# Mutating a minibinder against ADP-ribose pyrophosphatase YjhB

The target is the NUDIX-family ADP-ribose pyrophosphatase YjhB from Terriglobia.

Target sequence: MTREYPAAPLVGVGAVVLDGDRVLLIRRGQEPMKGQWSIPGGALEVGETLLEGVRREVLEETGLDIEPVALIEVLDRIARDADGRVQYHYVLVDYLCRVTGGDLHCATDATEARWASREELEGVAAFTVAVIEKAMALHAAPSASIPPAVPSNQGN

Starting binder sequence: MSDEARQALLARIAVMARALVAWIPDITPEETDRRVRTIIRGLDRQIRLKDAAGEPPMTHEEAVDIMSLFVFALQMFYKGLRKSRRARGEQ

Structure prediction before any mutation:
Amino acid sequence: MTREYPAAPLVGVGAVVLDGDRVLLIRRGQEPMKGQWSIPGGALEVGETLLEGVRREVLEETGLDIEPVALIEVLDRIARDADGRVQYHYVLVDYLCRVTGGDLHCATDATEARWASREELEGVAAFTVAVIEKAMALHAAPSASIPPAVPSNQGN
Amino acid sequence: MSDEARQALLARIAVMARALVAWIPDITPEETDRRVRTIIRGLDRQIRLKDAAGEPPMTHEEAVDIMSLFVFALQMFYKGLRKSRRARGEQ
Repeated sequence: MTREYPAAPLVGVGAVVLDGDRVLLIRRGQEPMKGQWSIPGGALEVGETLLEGVRREVLEETGLDIEPVALIEVLDRIARDADGRVQYHYVLVDYLCRVTGGDLHCATDATEARWASREELEGVAAFTVAVIEKAMALHAAPSASIPPAVPSNQGN
Repeated sequence: MSDEARQALLARIAVMARALVAWIPDITPEETDRRVRTIIRGLDRQIRLKDAAGEPPMTHEEAVDIMSLFVFALQMFYKGLRKSRRARGEQ
């Protein structure tokens, strides 16, 4: 299975993990080739719910147990090559999350992690800053939030 | 959009794209060059389609958004390759 020229859309999940007014950022790669600061996340695996996927990705990358508490956004991300063929197709689902346990450590391809305030977002891409700001607004005014999960099949 | 404006926009985005793509873990310089060329050709196609449709000319912000989509997708692609390698016990 390939994530280029896919036979079907792929689902990506992302987590804005807040602790007070600070957000969890990770960086992937090693010196000197380290990448930008971003939020935890990755592709949903077949058989997972969205909540299972985002919990798994955060645990794998950071060692933290988290609970998704609100949906931030659902986005279409479709990239076409020069011939107009769909090279990448993602539906991205981003969650506001809180920490429920675990000990912060980097794992898999994450090499650094840090808690950052709104004023400490240098080196974060603008589109990632945008989702972090949406999350902080939801956290400050939760009465307008969308719950993280639509009720799923309960195994009846 | 004039040919000159389009080429200037593409050149600016190529510099940005190269800077971002080169930082993706496990990418080679040769692959970086190839990926940047692919991004720029895709963006050029979108500019030409927009112009042919009579839509307002592509802005810098719109071009950055398109570039950022490709970079994100490349990051996800290489993350998937690294994850598959680890699952098989490879380095």

All structures and changes in binding described here are computed predictions, not measurements.

1. After W to A at position 23, the binder is predicted to bind more loosely than the starting design. This tryptophan, in the binder's first helix, rests against target loop residues M33, K34 and G35. The candidate cannot be placed reliably on the target, perhaps because a methyl group covers too little of that loop in this setting. The starting sequence remains the working design.

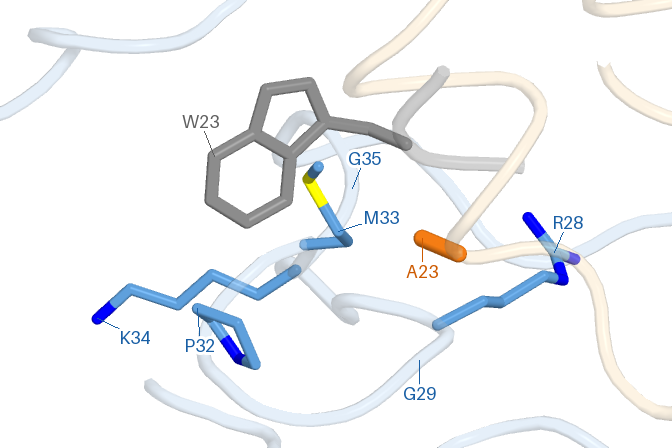
W to A at binder position 23 near target M33, K34 and G35, with the old side chain gray, the new one orange and target residues blue. Here and below, any dashes link polar atoms that lie close in one sampled model; the discussion ignores those that don't recur across predictions.

2. The binder is changed by L to V at position 74, and the predicted result is severely impaired binding. Binder L74, in the third helix, only grazes target Y88, and the valine candidate has no dependable pose. So slight a contact does not explain the loss, though valine's poorer fit to helices may contribute. L74 stays.

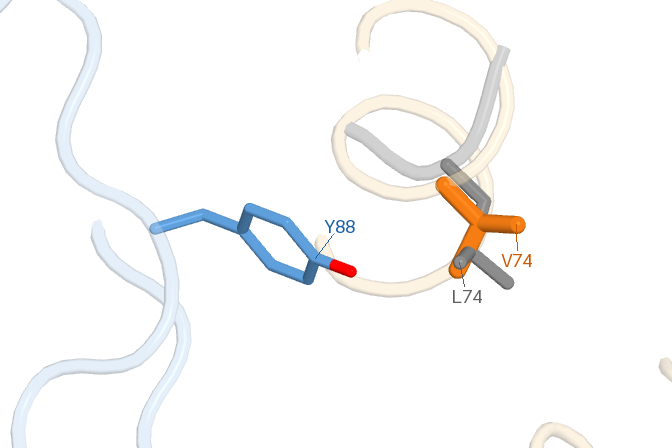
L to V at binder position 74, overlaid on the earlier pose beside target Y88.

3. Computed against the working design, W to E at position 23 is negative for binding. Glutamate finds no lasting partner where tryptophan touched target M33, K34 and G35, and binder L20 loses its contact with target Q36. A flexible, charged side chain seems a poor substitute for the broad ring, so it is dropped.

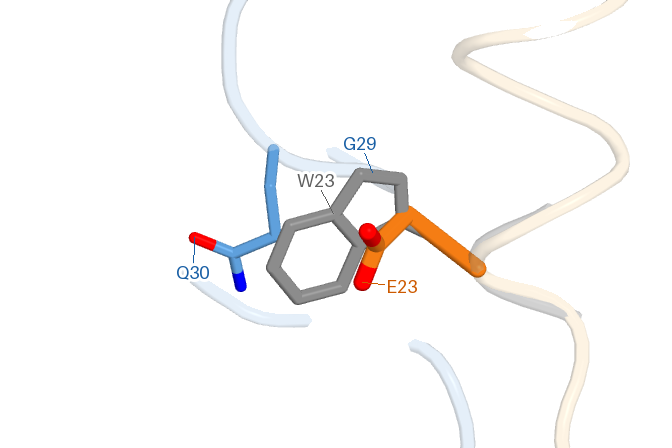
W to E at binder position 23 near target G29 and Q30, with the old binder overlaid on the new pose.

4. Following K to E at position 79, the binder is expected to hold the target far less tightly. From the third helix, binder K79 forms salt bridges with target E57 and E61 and a hydrogen bond to the backbone of target G41. The candidate yields no trustworthy pose. Although the target's positive R28 is close, repulsion from its two glutamates probably dominates.

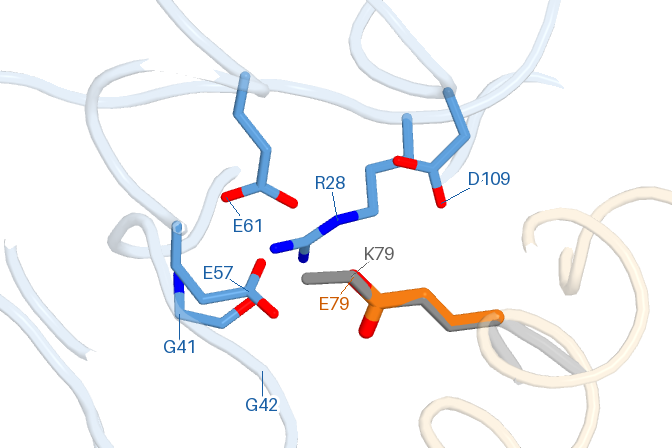
K to E at binder position 79, overlaid on the earlier pose among target R28, G41, E57 and E61.

5. For K to Q at position 79, the predicted outcome is a large loss of affinity. Glutamine can donate hydrogen bonds but cannot form salt bridges with target E57 and E61, and the binder's placement is again uncertain. Since neutral and negative replacements both fare badly, the positive charge itself appears to matter. K79 is kept.

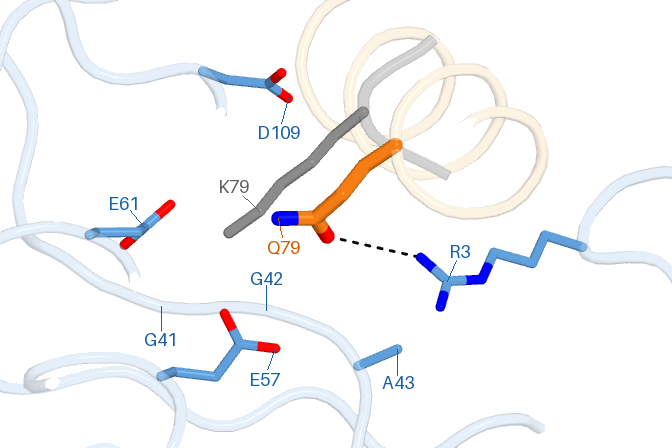
K to Q at binder position 79, with target G41, E57 and E61.

6. Checked in silico, R to E at position 35 with K to L at position 83 looks like a major downgrade. Binder R35, in the second helix, pairs with target E4 and hydrogen-bonds to target Y88, while binder K83, in the third, pairs with target E45 and E60. No reliable pose emerges. Both mutations remove a positive charge facing acidic residues, but their effects cannot be separated, and neither is kept.

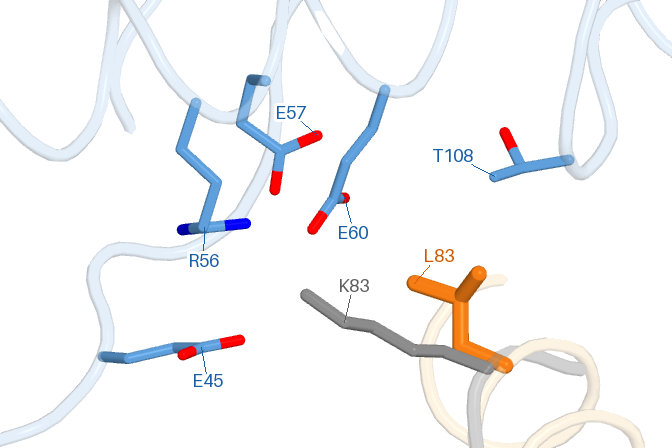
K to L at binder position 83, overlaid on the earlier pose near target E45, R56 and E60.

7. After S to E at position 68, the binder is predicted to bind more tightly. Serine at this third-helix site touches only target F127. Glutamate keeps that contact, reaches target A125 and hydrogen-bonds to the backbone of target A126. Elsewhere, binder F72 gains target F127, and binder R45 loses target D83. The longer reach to a backbone partner plausibly explains the gain, and this candidate becomes the working design.

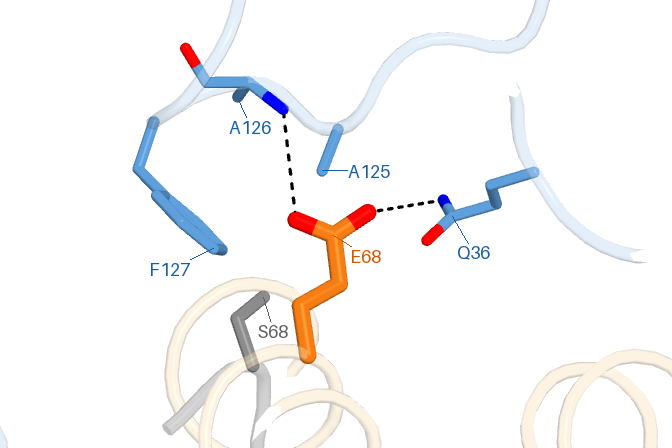
S to E at binder position 68, with target Q36, A125, A126 and F127.

8. The binder is changed by F to W at position 72, and modelled binding is enhanced. In the working design, this third-helix phenylalanine lies against target L92 and F127. Tryptophan holds both and adds target strand residues R77 and Y90, suggesting that the larger ring fills this mostly hydrophobic patch more completely. W72 is carried forward with E68.

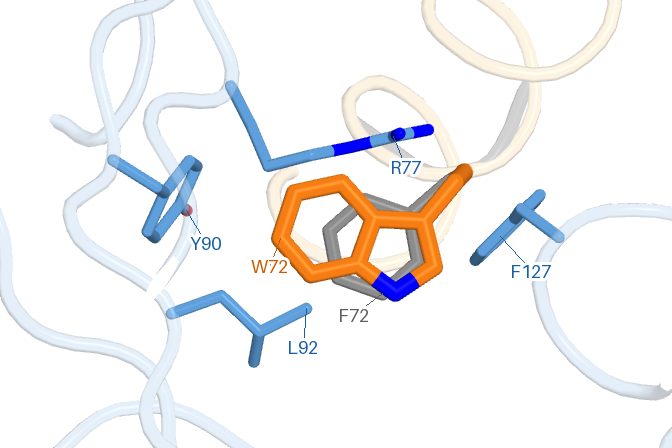
F to W at binder position 72, with target R77, Y90, L92 and F127.

9. Computed against the working design, F to M at position 70 is strongly negative for binding. Binder F70, in the third helix, spans target A79, R80 and Y88, whereas methionine reaches only A79. Binder W23 also loses target R28, though binder E68 regains a hydrogen bond to target A126 that comes and goes between models. A flat ring probably covers these strands better than a flexible chain, and F70 stays.

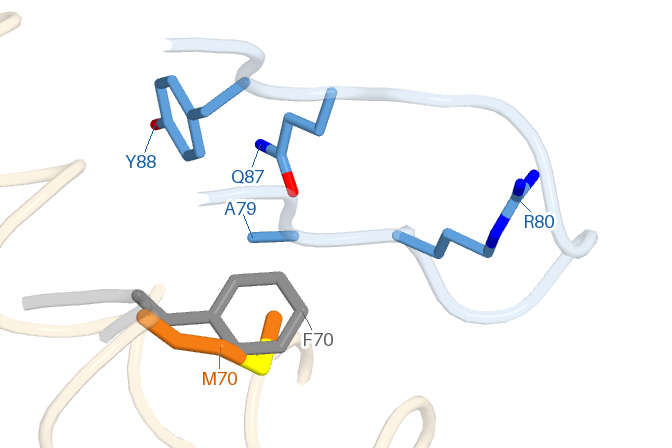
F to M at binder position 70, with target A79, R80, Q87 and Y88.

10. Following W to A at position 23 and F to M at position 70, the binder is expected to bind less tightly. Binder M70 only brushes target A79 and R80, and binder L69 loses target A79. Binder A23 retains only target M33 of the tryptophan's contacts, but the backbone of binder residues 22 to 24 now hydrogen-bonds with target Q30. Those bonds may be why the loss is smaller than with M70 alone. The pair is set aside.

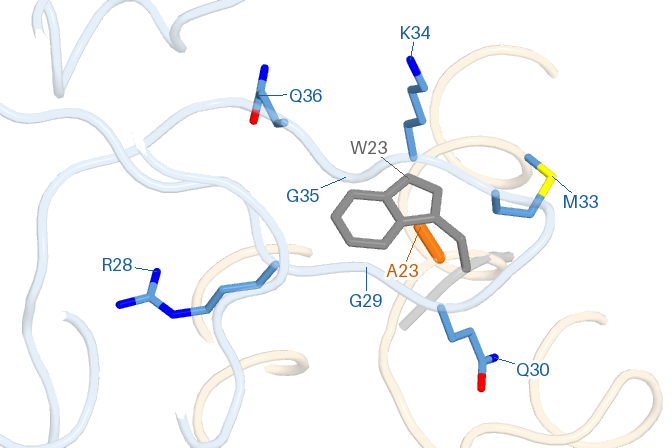
W to A at binder position 23, with target Q30, M33, K34 and G35.

11. For R to K at position 35, the prediction is a large drop in affinity. Lysine preserves the salt bridge with target E4 but lacks the hydrogen bond to target Y88. Binder W23 and R45 lose contacts, while binder T38, L74 and F77 gain some. Charge alone seems insufficient here, and arginine's length and branched tip may help seat the binder. R35 is retained.

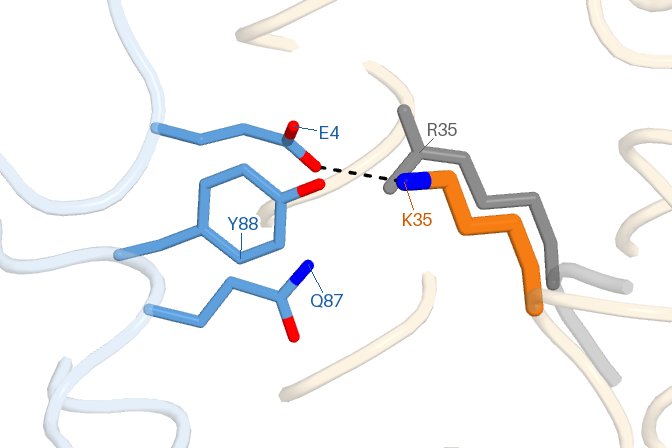
R to K at binder position 35, with target E4, Q87 and Y88.

12. Checked in silico, E to W at position 68 with M to W at position 76 looks like a steep downgrade. Binder E68 lies against target A125 and F127, and binder M76, further along the same helix, fits against target G42, A43 and Y90. The candidate has no convincing pose. Either bulky ring could crowd the interface, and neither is adopted.

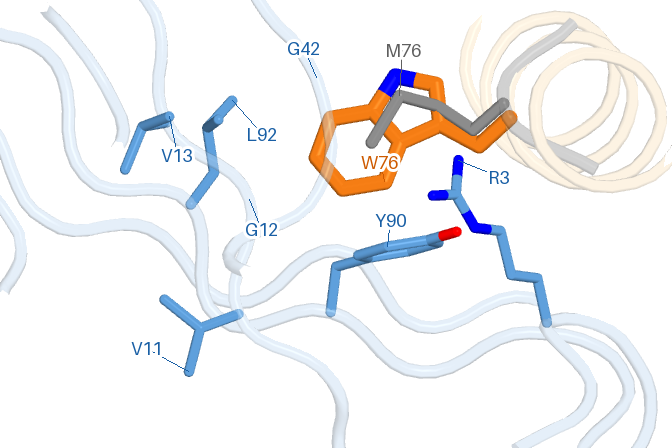
M to W at binder position 76, overlaid on the earlier pose near target R3, G42, Y90 and L92.

13. After W to L at position 72 and K to N at position 83, the binder is predicted to bind much more loosely. The mutations remove the ring that meets target R77, Y90, L92 and F127, and the charge that pairs with target E45, E57 and E60. Either loss could be responsible, and the new pose is too uncertain to interpret. The working design stands.

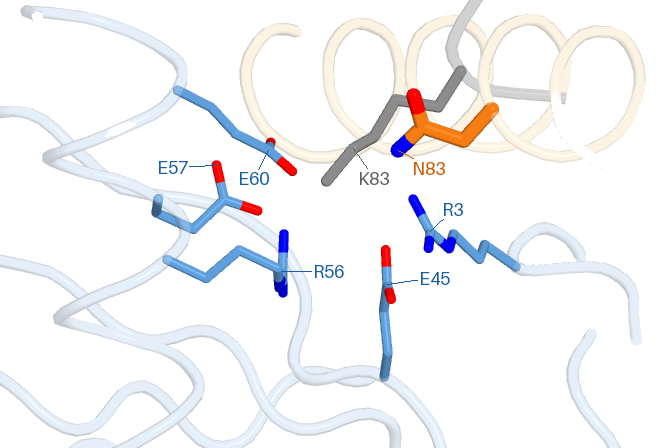
K to N at binder position 83, with target E45, R56, E57 and E60.

14. The binder is changed by A to I at position 22 and F to Q at position 77, and predicted binding is greatly impaired. Binder A22, in the first helix, scarcely reaches target M33, while binder F77, in the third, leans on target R3 and E4. With no reliable pose, added bulk at one site and lost hydrophobic surface at the other both remain possible causes. Both mutations are dropped.

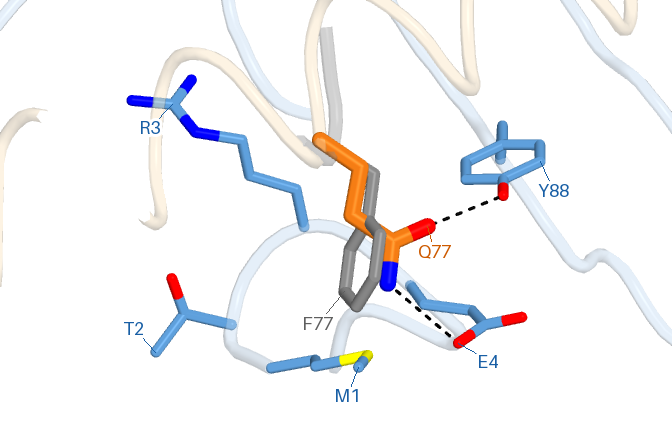
F to Q at binder position 77, with target R3, E4 and Y88.

15. Computed against the working design, W to A at position 23 with L to F at position 69 is positive for binding. In the third helix, binder F69 keeps leucine's contacts with target R77 and A79 and adds target I78, Y88 and Y90. Binder A23 covers less of the target loop, touching M33 and K34, but the backbone of binder residues 22 to 24 bonds to target Q30. These gains apparently outweigh the loss of binder R35's bond to target Y88 and of some packing by binder F70 and W72. F69 is never tested alone, so the credit belongs to the pair, and both enter the working design.

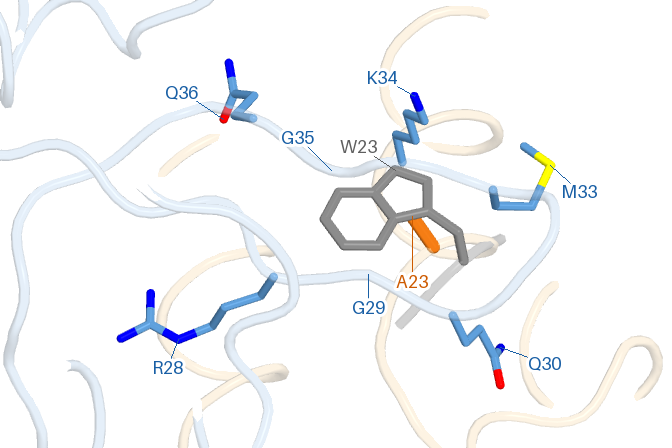
W to A at binder position 23, with target G29, Q30, M33 and K34.

16. Following F to V at position 77, the binder is expected to bind about as tightly as the working design. Phenylalanine touches target E4, and valine touches target R3 instead. Trading one loop contact for another suggests that a smaller hydrophobic residue suffices here. With no clear gain, F77 stays.

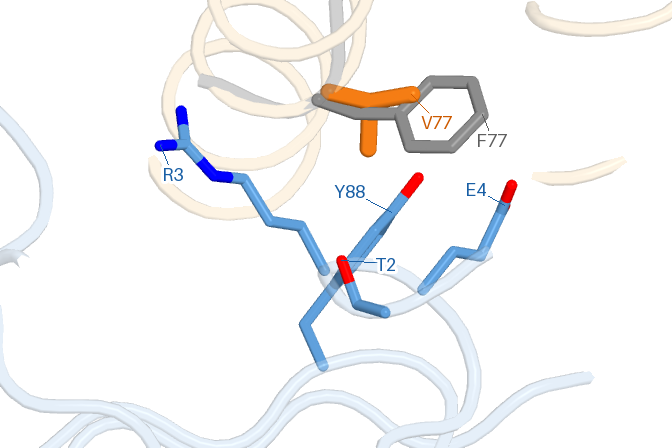
F to V at binder position 77, with target T2, R3, E4 and Y88.

The best design overall is candidate 15, predicted to bind far better than the start. It carries W to A at position 23, S to E at position 68, L to F at position 69 and F to W at position 72.

Final binder sequence: MSDEARQALLARIAVMARALVAAIPDITPEETDRRVRTIIRGLDRQIRLKDAAGEPPMTHEEAVDIMEFFVWALQMFYKGLRKSRRARGEQ

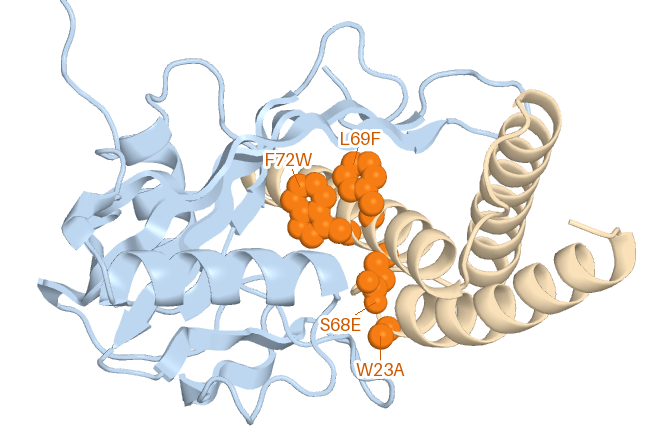
The final complex, with the target pale blue, the binder pale orange and side chains that differ from the start as orange spheres.

Against this target, the predictions favor a third helix that presents broad aromatic side chains to the target's strands: binder F70, W72 and, in company with A23, F69. They also favor glutamate at binder position 68, within reach of the backbone of target A126. Positive side chains suit the target's acidic groups, with binder K79 facing target E57 and E61, and arginine rather than lysine at binder position 35 facing target E4. Binder M76 and K83 look worth keeping, though each is changed only alongside another mutation.

Binder position 23 depends on context: alanine is unfavorable alone in the starting design, yet belongs to the best one, where the backbone bonds to target Q30. Binder position 77 accepts phenylalanine or valine. The predictions argue against removing the binder's charge at 79, and against glutamate at 23, methionine at 70 or valine at 74.